Interviewer: The target is an N-terminal domain-containing protein from Sulfurimonas sp., and the binder is a nanobody.
Target sequence: MQTQNNNTTEQRHYRKTVIELYTEAVDKVTSSRLSAQQVSASGNNFTGLNNNILANAQKELGYKSNVWFTEKQMQEQNLVQIDEDNYGVILFSTYLKDIEGTNRKEKALRFYKVFNKDALETIPL
Starting nanobody: QVQLVESGGGLVQAGGSLRLSCAASGSISSDANVGWYRQAPGKQRELVAAIFGGDLTYYADSVKGRFTLSRDNAKNTVYLQMNSLKPEDTAVYYCNVDDPRIYWGQGTQVTVSS

Computed backbone of the complex, before any changes:
Amino acid sequence: MQTQNNNTTEQRHYRKTVIELYTEAVDKVTSSRLSAQQVSASGNNFTGLNNNILANAQKELGYKSNVWFTEKQMQEQNLVQIDEDNYGVILFSTYLKDIEGTNRKEKALRFYKVFNKDALETIPL
Amino acid sequence: QVQLVESGGGLVQAGGSLRLSCAASGSISSDANVGWYRQAPGKQRELVAAIFGGDLTYYADSVKGRFTLSRDNAKNTVYLQMNSLKPEDTAVYYCNVDDPRIYWGQGTQVTVSS
């Protein structure tokens, strides 16, 4: 029997688009109005909506660090989530997408996940 | 810190046109996300059109081909040209800018009579 909960796993059942995720993020950060500066593992500042998303997540989840890692950065530094059920925080960027059947590219919006330093631990050995 | 003021709304007959303007009180980065949302009575606010990262334009399916989003960076103004208006376009339209955080205007009423 499916046990319904309030997390994003149930929402994946309905196949949300990147625009739906973006709009939900905008609504959430509008309500919180948090803007404390957040930083990538590579030392770059987040800006705009992504920074506000992370400032909100930092407060709601009780993180003290303002440093966030992508999954690739976690692998490069031998880091894993302390809690396997931590699915990270969704951010947004644009990227160049290949147009099938041509040599041309077009811009598209994508989402990706990041994890707070406080939610990570080093893999032993 | 940044104020957004919408204008250009009003009453128009179906098939008509309106041009909405959103003037910002301060400079908006050329790569900021900007857009227009609308909210009809009893409905949730929906994204109608946006420019992501300064150059990626999105339109909701319901408005594609009828609405054109543009911006004038020198005037710190975002425009929504709305053509071939339908009664279902009736809503309060809100300007939105993401730079360095989310800012909203007060909204402008668009009413399309049949």
Every structure and every ranking discussed here is a computed prediction; no binding has been measured.

Interviewer: Counting residues sequentially along each chain, the first variant is p.Asp98Tyr, in CDR3. What does the aspartate do beforehand?

Designer: The binder's Asp98 rests against Gly48 and Leu49 of the target, and its side chain hydrogen-bonds to the backbone of Leu49. With tyrosine there, the variant ranks lower, so the starting design remains the incumbent. Tyr98 lies against target Val26, Val29 and Leu49, but the hydrogen bond to Leu49 is gone, as is a backbone one between the binder's Pro100 and target Gly48. Probably the added ring contact doesn't repay the lost polar ones.

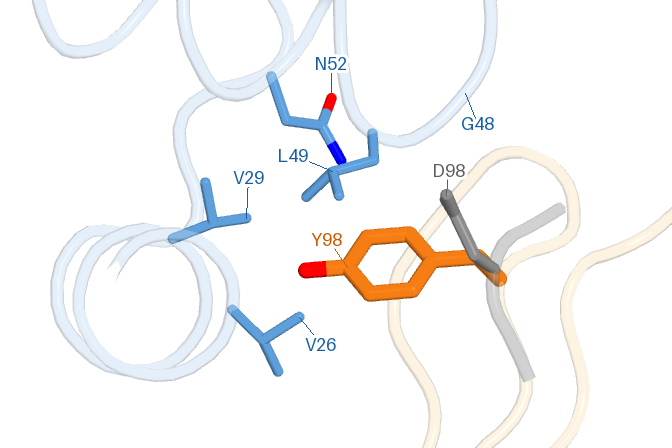
Close-up of p.Asp98Tyr, with the old side chain in gray, the new one in orange and target residues Val26, Val29, Gly48, Leu49 and Asn52 in blue. The close-ups each come from a single predicted structure, whose polar contacts are dashed; a bond that most other predictions lack is treated as absent in the text.

Interviewer: Now a pair in CDR2, p.Gly53Arg + p.Tyr58Arg. What do those two residues touch?

Designer: Gly53 makes only slight contact with target Lys107, while Tyr58 lies against target Ile19. The double variant is predicted to be harmful, by a wide margin, and the incumbent is kept. The model doesn't settle on a reliable placement, so there are no new contacts to read. Two added positive charges near a lysine are a plausible problem, though the pair can't show which arginine matters more.

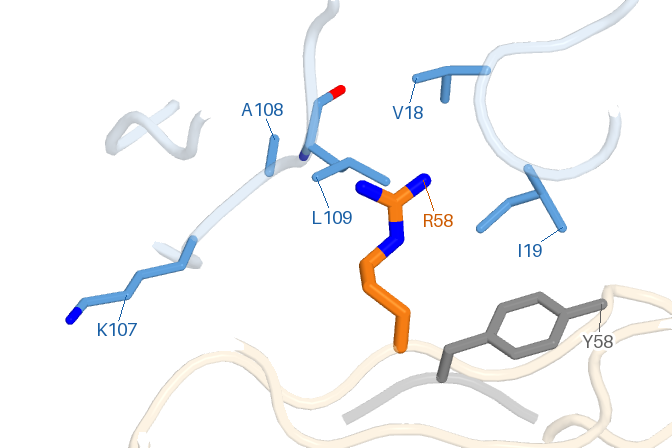
Close-up of p.Tyr58Arg from the paired variant, with target residues Val18, Ile19, Lys107, Ala108 and Leu109 drawn.

Interviewer: In CDR3 again, p.Pro100Glu. What is the proline's role?

Designer: Its backbone hydrogen-bonds with the backbone of target Gly48. The glutamate variant comes out ahead in the prediction and becomes the incumbent. Glu100 keeps that bond, and its neighbour Asp99 gains a similar one to Gly48. Elsewhere, the backbone of Gly53 now bonds to target Lys107, and the side chain of Asp98 bonds to target Tyr22, though Asp98 no longer rests on Gly48. Since the glutamate side chain makes no listed contact, the likelier benefit is losing proline's rigid ring, which may let the loop settle better.

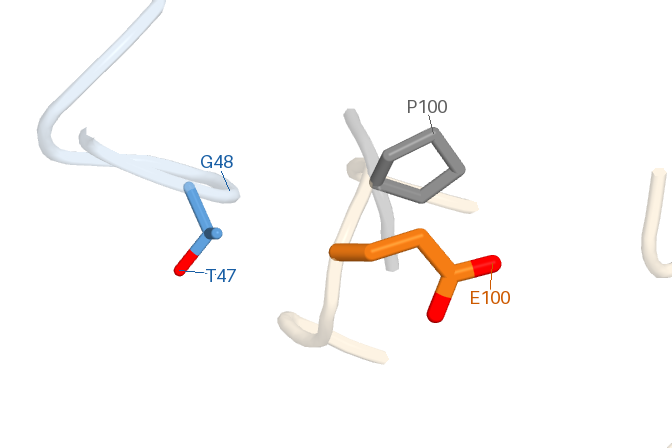
Close-up of p.Pro100Glu, with target residues Thr47 and Gly48 drawn.

Interviewer: Two positions along is p.Ile102Phe. What surrounds the isoleucine?

Designer: In the incumbent, Ile102 sits against target Gly48, Leu49 and Asn52. The phenylalanine variant is expected to be a much stronger binder, and it takes over as the incumbent. Phe102 reaches target Val26 and Val29 while holding on to Gly48 and Leu49, and the binder's Tyr37 now meets Val26 too. There is a price: Asn33 loses its hydrogen bond to target Tyr22, and Arg45 its salt bridge with target Asp27. A larger, greasy ring covering more of a greasy patch probably outweighs both.

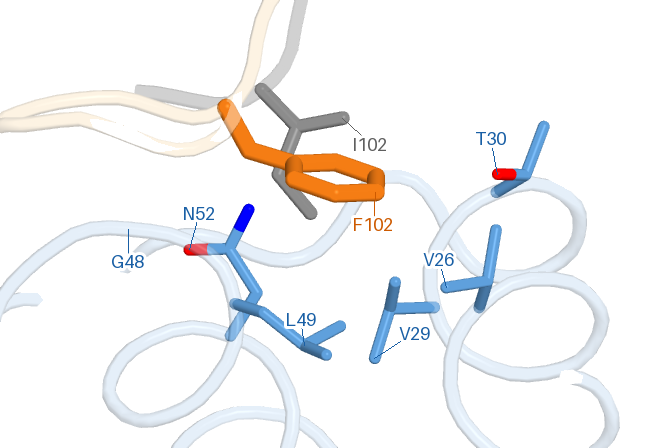
Close-up of p.Ile102Phe, with target residues Val26, Val29, Thr30, Gly48, Leu49 and Asn52 drawn.

Interviewer: What about p.Asn33Gln + p.Phe102Tyr, which touches CDR1 and CDR3 together?

Designer: By now Asn33 only grazes target Tyr22, whereas Phe102 covers Val26, Val29, Gly48 and Leu49. The combination ranks far lower, and the incumbent stands. No trustworthy interface is predicted, so the new side chains can't be assigned contacts. Tyrosine's hydroxyl would add polarity beside a greasy patch, which may hurt, but the glutamine could share the blame.

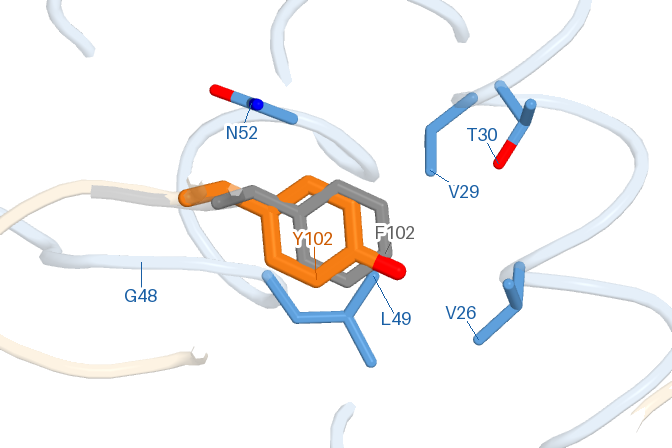
Close-up of p.Phe102Tyr from the paired variant, with target residues Val26, Val29, Thr30, Gly48, Leu49 and Asn52 drawn.

Interviewer: Another CDR2 pair is p.Phe52Tyr + p.Asp55Pro. What would be disturbed?

Designer: Phe52 nestles among target Ile19, Tyr22 and Leu109, and Asp55 lies along target Lys107. This variant is expected to be a far weaker binder, leaving the incumbent in place. Once more the predicted pose is too uncertain to interpret. Proline gives up the negative charge facing a lysine and stiffens the loop, while tyrosine adds a polar group among greasy neighbours; the result doesn't separate the two.

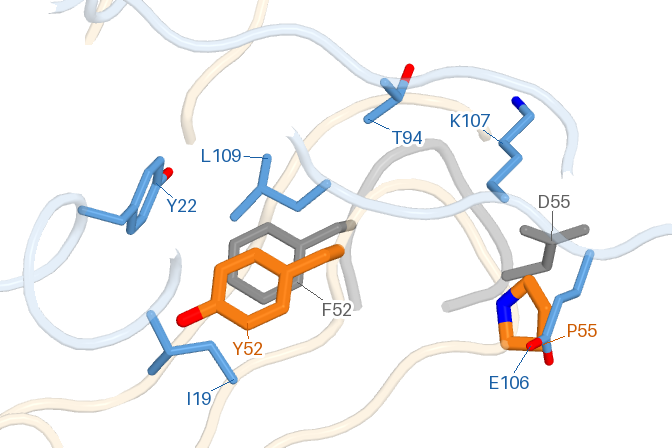
Close-up of p.Phe52Tyr + p.Asp55Pro, with target residues Ile19, Tyr22, Thr94, Glu106, Lys107 and Leu109 drawn.

Interviewer: Asp55 comes up again in p.Asp55Gly + p.Asp99Gln. What does Asp99 contribute?

Designer: A backbone-to-backbone hydrogen bond with target Gly48, while Asp55 still lies along Lys107. As a pair, the substitutions are predicted to be harmless: the variant is about level with the incumbent, which isn't replaced. Gly55 is left with little more than a brush against Lys107, Gln99 retains the backbone bond, and the binder's Leu47 picks up target Thr23. That new contact may offset the one lost at Lys107.

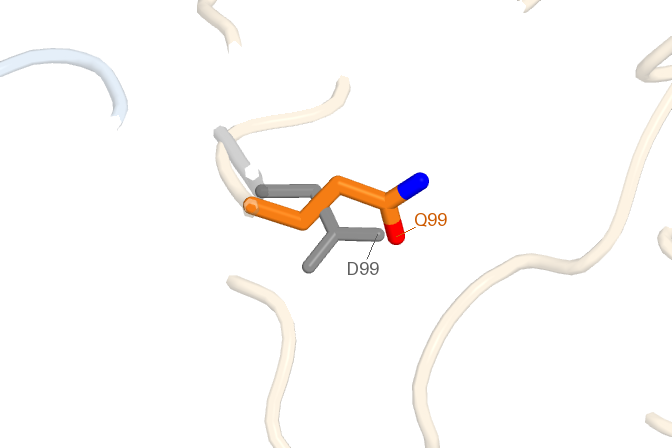
Close-up of p.Asp99Gln from the paired variant, where no target residue is close enough to be drawn.

Interviewer: Staying in CDR2, consider p.Leu56Phe + p.Tyr58Lys.

Designer: Leu56 fits against target Lys107, Ala108 and Leu109, with Tyr58 on Ile19. The variant comes out behind in the prediction, so the incumbent holds. Phe56 keeps Lys107 and Ala108 but loses Leu109, and Lys58 still lies on Ile19. A charged lysine is a poorer partner for isoleucine than an aromatic ring, and the missing Leu109 contact may also count; the two effects can't be pulled apart.

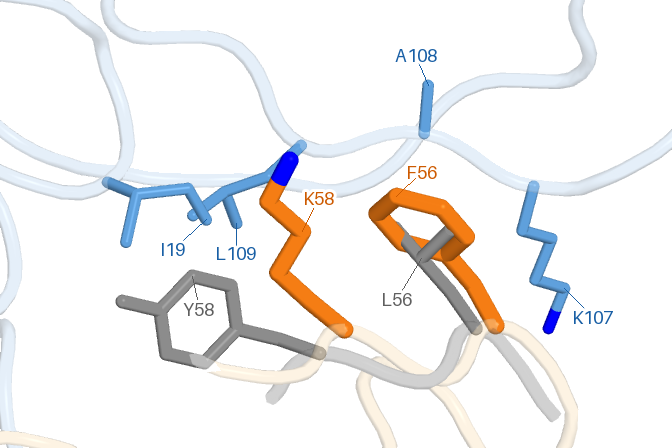
Close-up of p.Leu56Phe + p.Tyr58Lys, with target residues Ile19, Lys107, Ala108 and Leu109 drawn.

Interviewer: Next, p.Asp31Gln + p.Asp99Asn, which swaps two acids for neutral amides.

Designer: Asp31, in CDR1, is only marginally in contact with target Lys107, and Asp99 has its backbone bond to Gly48. The double variant is predicted to be harmful, and the incumbent is retained. Yet Gln31 and Asn99 show the same contacts as the residues they replace. The contacts simply don't explain the drop, nor do they say which substitution causes it.

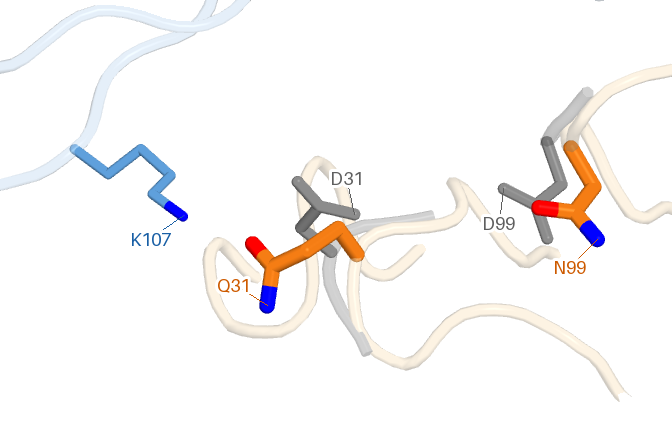
Close-up of p.Asp31Gln + p.Asp99Asn, with target residue Lys107 drawn.

Interviewer: Position 98 returns with p.Asp98Phe. Has the aspartate's job changed since the start?

Designer: It has grown. The side chain of Asp98 now hydrogen-bonds both to target Tyr22 and to the backbone of Leu49, and it rests on Leu49 as well. The phenylalanine variant ranks far below the incumbent, which stays. The prediction offers no dependable pose for it. A plausible reason is that phenylalanine's side chain can't form either hydrogen bond.

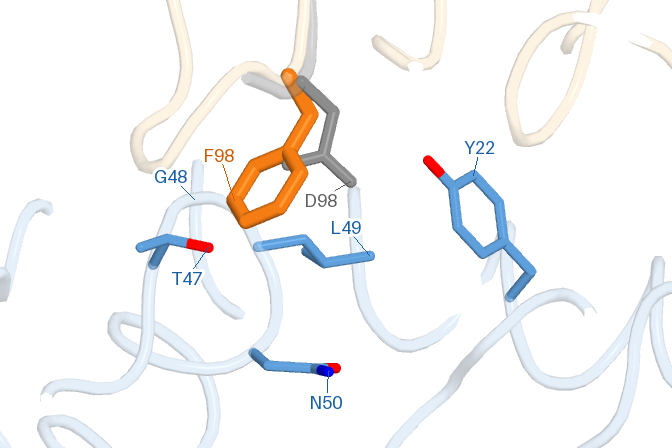
Close-up of p.Asp98Phe, laid onto the earlier design's pose, with target residues Tyr22, Thr47, Gly48, Leu49 and Asn50 drawn.

Interviewer: And its neighbour, in p.Asp99Tyr?

Designer: Asp99 contributes the backbone bond with target Gly48, and nothing from its side chain is listed. Even so, the tyrosine variant is expected to be a much weaker binder, and the incumbent is unchanged. Tyr99 keeps the very same backbone bond, so the contacts leave the fall unexplained. Tyrosine's bulk may sit badly in this loop, but that is only a guess.

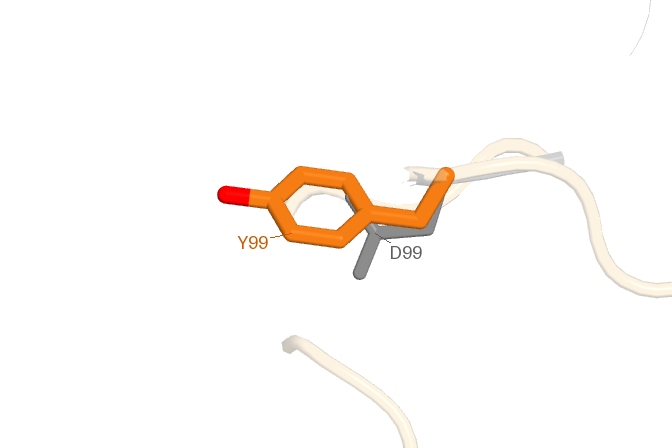
Close-up of p.Asp99Tyr, where no target residue is close enough to be drawn.

Interviewer: Then p.Leu56Ile + p.Arg101Gly, one substitution in CDR2 and one in CDR3.

Designer: Leu56 covers target Lys107, Ala108 and Leu109, while Arg101 has just a faint contact with Gly48. The pair is predicted to be helpful, and this variant becomes the incumbent. Ile56 keeps all three partners and adds target Thr94; Gly101 touches Gly48 as faintly as before. Asn33 also regains its hydrogen bond to target Tyr22. The wider contact at position 56 may help, but the gain belongs to the pair, since neither substitution is tested alone.

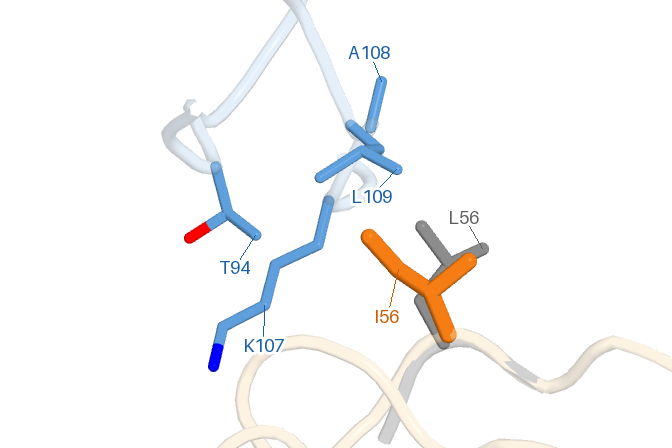
Close-up of p.Leu56Ile from the paired variant, with target residues Thr94, Lys107, Ala108 and Leu109 drawn.

Interviewer: What does p.Asp99Pro do to that backbone bond with Gly48?

Designer: The bond disappears, and the variant falls far behind in the prediction; the incumbent stays. Pro99 hardly meets Gly48. Also lost are the Gly53 backbone bond to target Lys107, the Ile56 contact with Leu109 and the Asp98 bond to Tyr22. In return, Tyr37 meets target Thr23, and Arg45 and Trp104 form a salt bridge and a hydrogen bond, respectively, with target Asp27. Proline's rigid ring probably forces the loop out of its favoured shape.

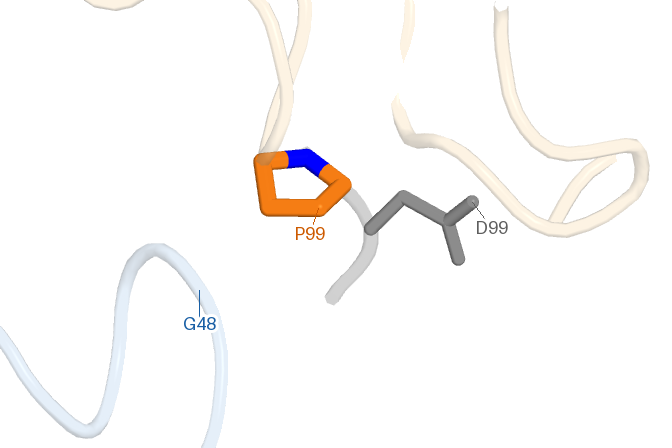
Close-up of p.Asp99Pro, with target residue Gly48 drawn.

Interviewer: Position 100 gets a greasy side chain in p.Glu100Leu. What is at stake?

Designer: Only the backbone bond between Glu100 and target Gly48. The leucine variant is predicted to be harmless, ranking about even with the incumbent, which is kept. Leu100 preserves the bond and adds a contact with target Thr47. The backbone seems to matter more here than the side chain's charge.

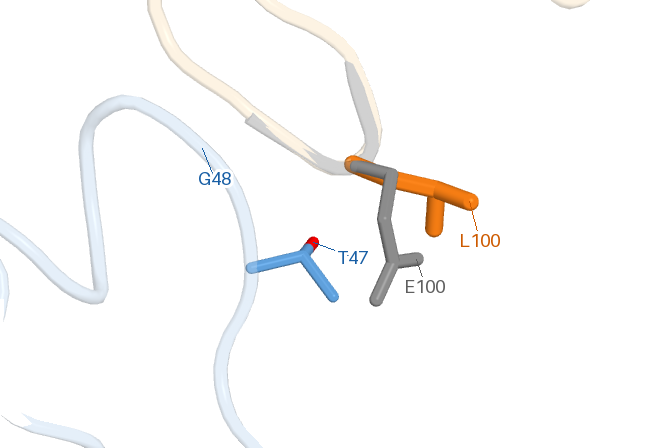
Close-up of p.Glu100Leu, with target residues Thr47 and Gly48 drawn.

Interviewer: In CDR1, p.Asn33Asp is nearly the same size. Does the chemistry differ much?

Designer: Asn33 hydrogen-bonds to target Tyr22, and aspartate replaces its neutral amide with a negative charge. The variant ranks lower, and the incumbent remains. Asp33 barely reaches Tyr22, and Asp98 loses its own bond to that tyrosine. Asp98 does settle on target Gly48, and Leu47 on Thr23. The added charge probably suits this spot less well than the neutral amide.

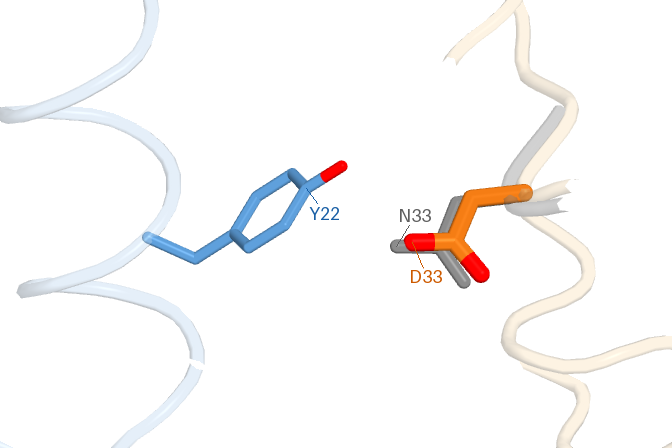
Close-up of p.Asn33Asp, with target residue Tyr22 drawn.

Interviewer: Back to position 102, with p.Phe102Pro.

Designer: Phe102 spans target Val26, Val29, Gly48 and Leu49. Replacing it with proline is predicted to be severely harmful, so the incumbent is untouched. The model can't place this variant with confidence. Proline is smaller and has no aromatic ring, so it probably can't cover the same greasy patch.

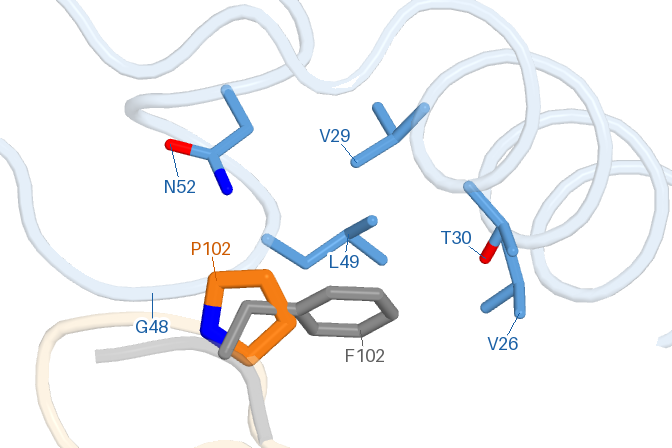
Close-up of p.Phe102Pro, laid onto the earlier design's pose, with target residues Val26, Val29, Thr30, Gly48, Leu49 and Asn52 drawn.

Interviewer: And p.Tyr58Trp, one aromatic for another?

Designer: Tyr58 lies on target Ile19. The tryptophan variant is neither ahead nor behind to any meaningful degree, and the incumbent stays. Trp58 keeps Ile19, and Leu47 gains target Thr23. Either aromatic ring seems able to cover the isoleucine.

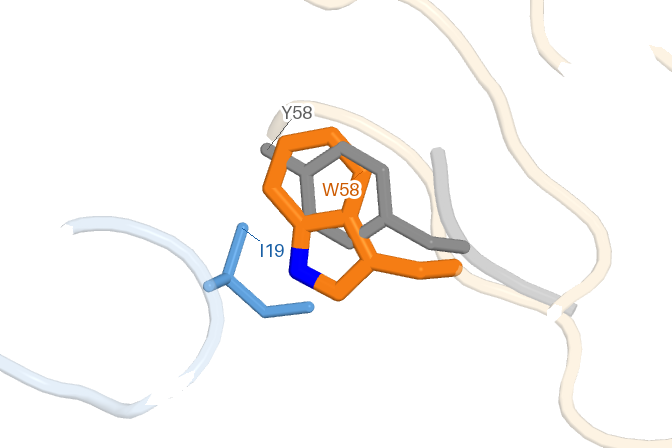
Close-up of p.Tyr58Trp, with target residue Ile19 drawn.

Interviewer: So which design ends up best overall?

Designer: The one carrying p.Leu56Ile + p.Pro100Glu + p.Arg101Gly + p.Ile102Phe. It ranks far above the starting nanobody, with a confidently predicted interface.
Final nanobody: QVQLVESGGGLVQAGGSLRLSCAASGSISSDANVGWYRQAPGKQRELVAAIFGGDITYYADSVKGRFTLSRDNAKNTVYLQMNSLKPEDTAVYYCNVDDEGFYWGQGTQVTVSS

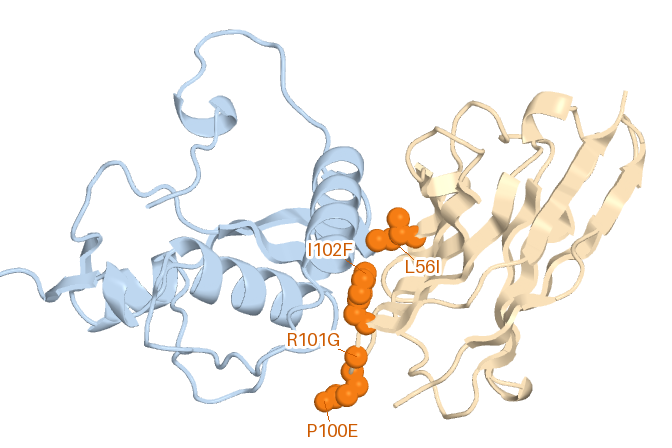
The whole final complex, with the target in pale blue, the binder in pale orange and the side chains that differ from the start as orange spheres.

Interviewer: What, then, does this target want from a binder?

Designer: The predictions favor a large, greasy aromatic at position 102, against target Val26, Val29, Gly48 and Leu49. Phenylalanine far outranks isoleucine and proline there; tyrosine fails too, but only alongside a change at Asn33. Next to it, position 98 wants a small acid that can hydrogen-bond to Tyr22 and the Leu49 backbone, as both aromatics tried there rank lower.

Positions 99 and 100 serve mainly through their backbones, which bond to target Gly48. At 100, glutamate and leucine do equally well, and moving away from proline helps. At 99, aspartate is the safe choice: proline and tyrosine are strongly disfavored, while glutamine and asparagine are tested only in pairs, with mixed results.

In CDR2, Phe52 covers target Ile19, Tyr22 and Leu109, and is best left alone, though its one replacement came with another change. Position 56 suits a branched aliphatic side chain against Thr94, Lys107, Ala108 and Leu109, and position 58 an aromatic on Ile19. The evidence against phenylalanine at 56 and against positive charge at 58 comes from pairs, so it is weaker. Asp55 complements Lys107, yet glycine is tolerated there in one pair. In CDR1, a neutral asparagine at 33 is preferred over aspartate for meeting Tyr22.

What to avoid, then, is proline at 99, 100 or 102, bulky aromatics at 98 or 99, and, more tentatively, extra positive charge near Lys107.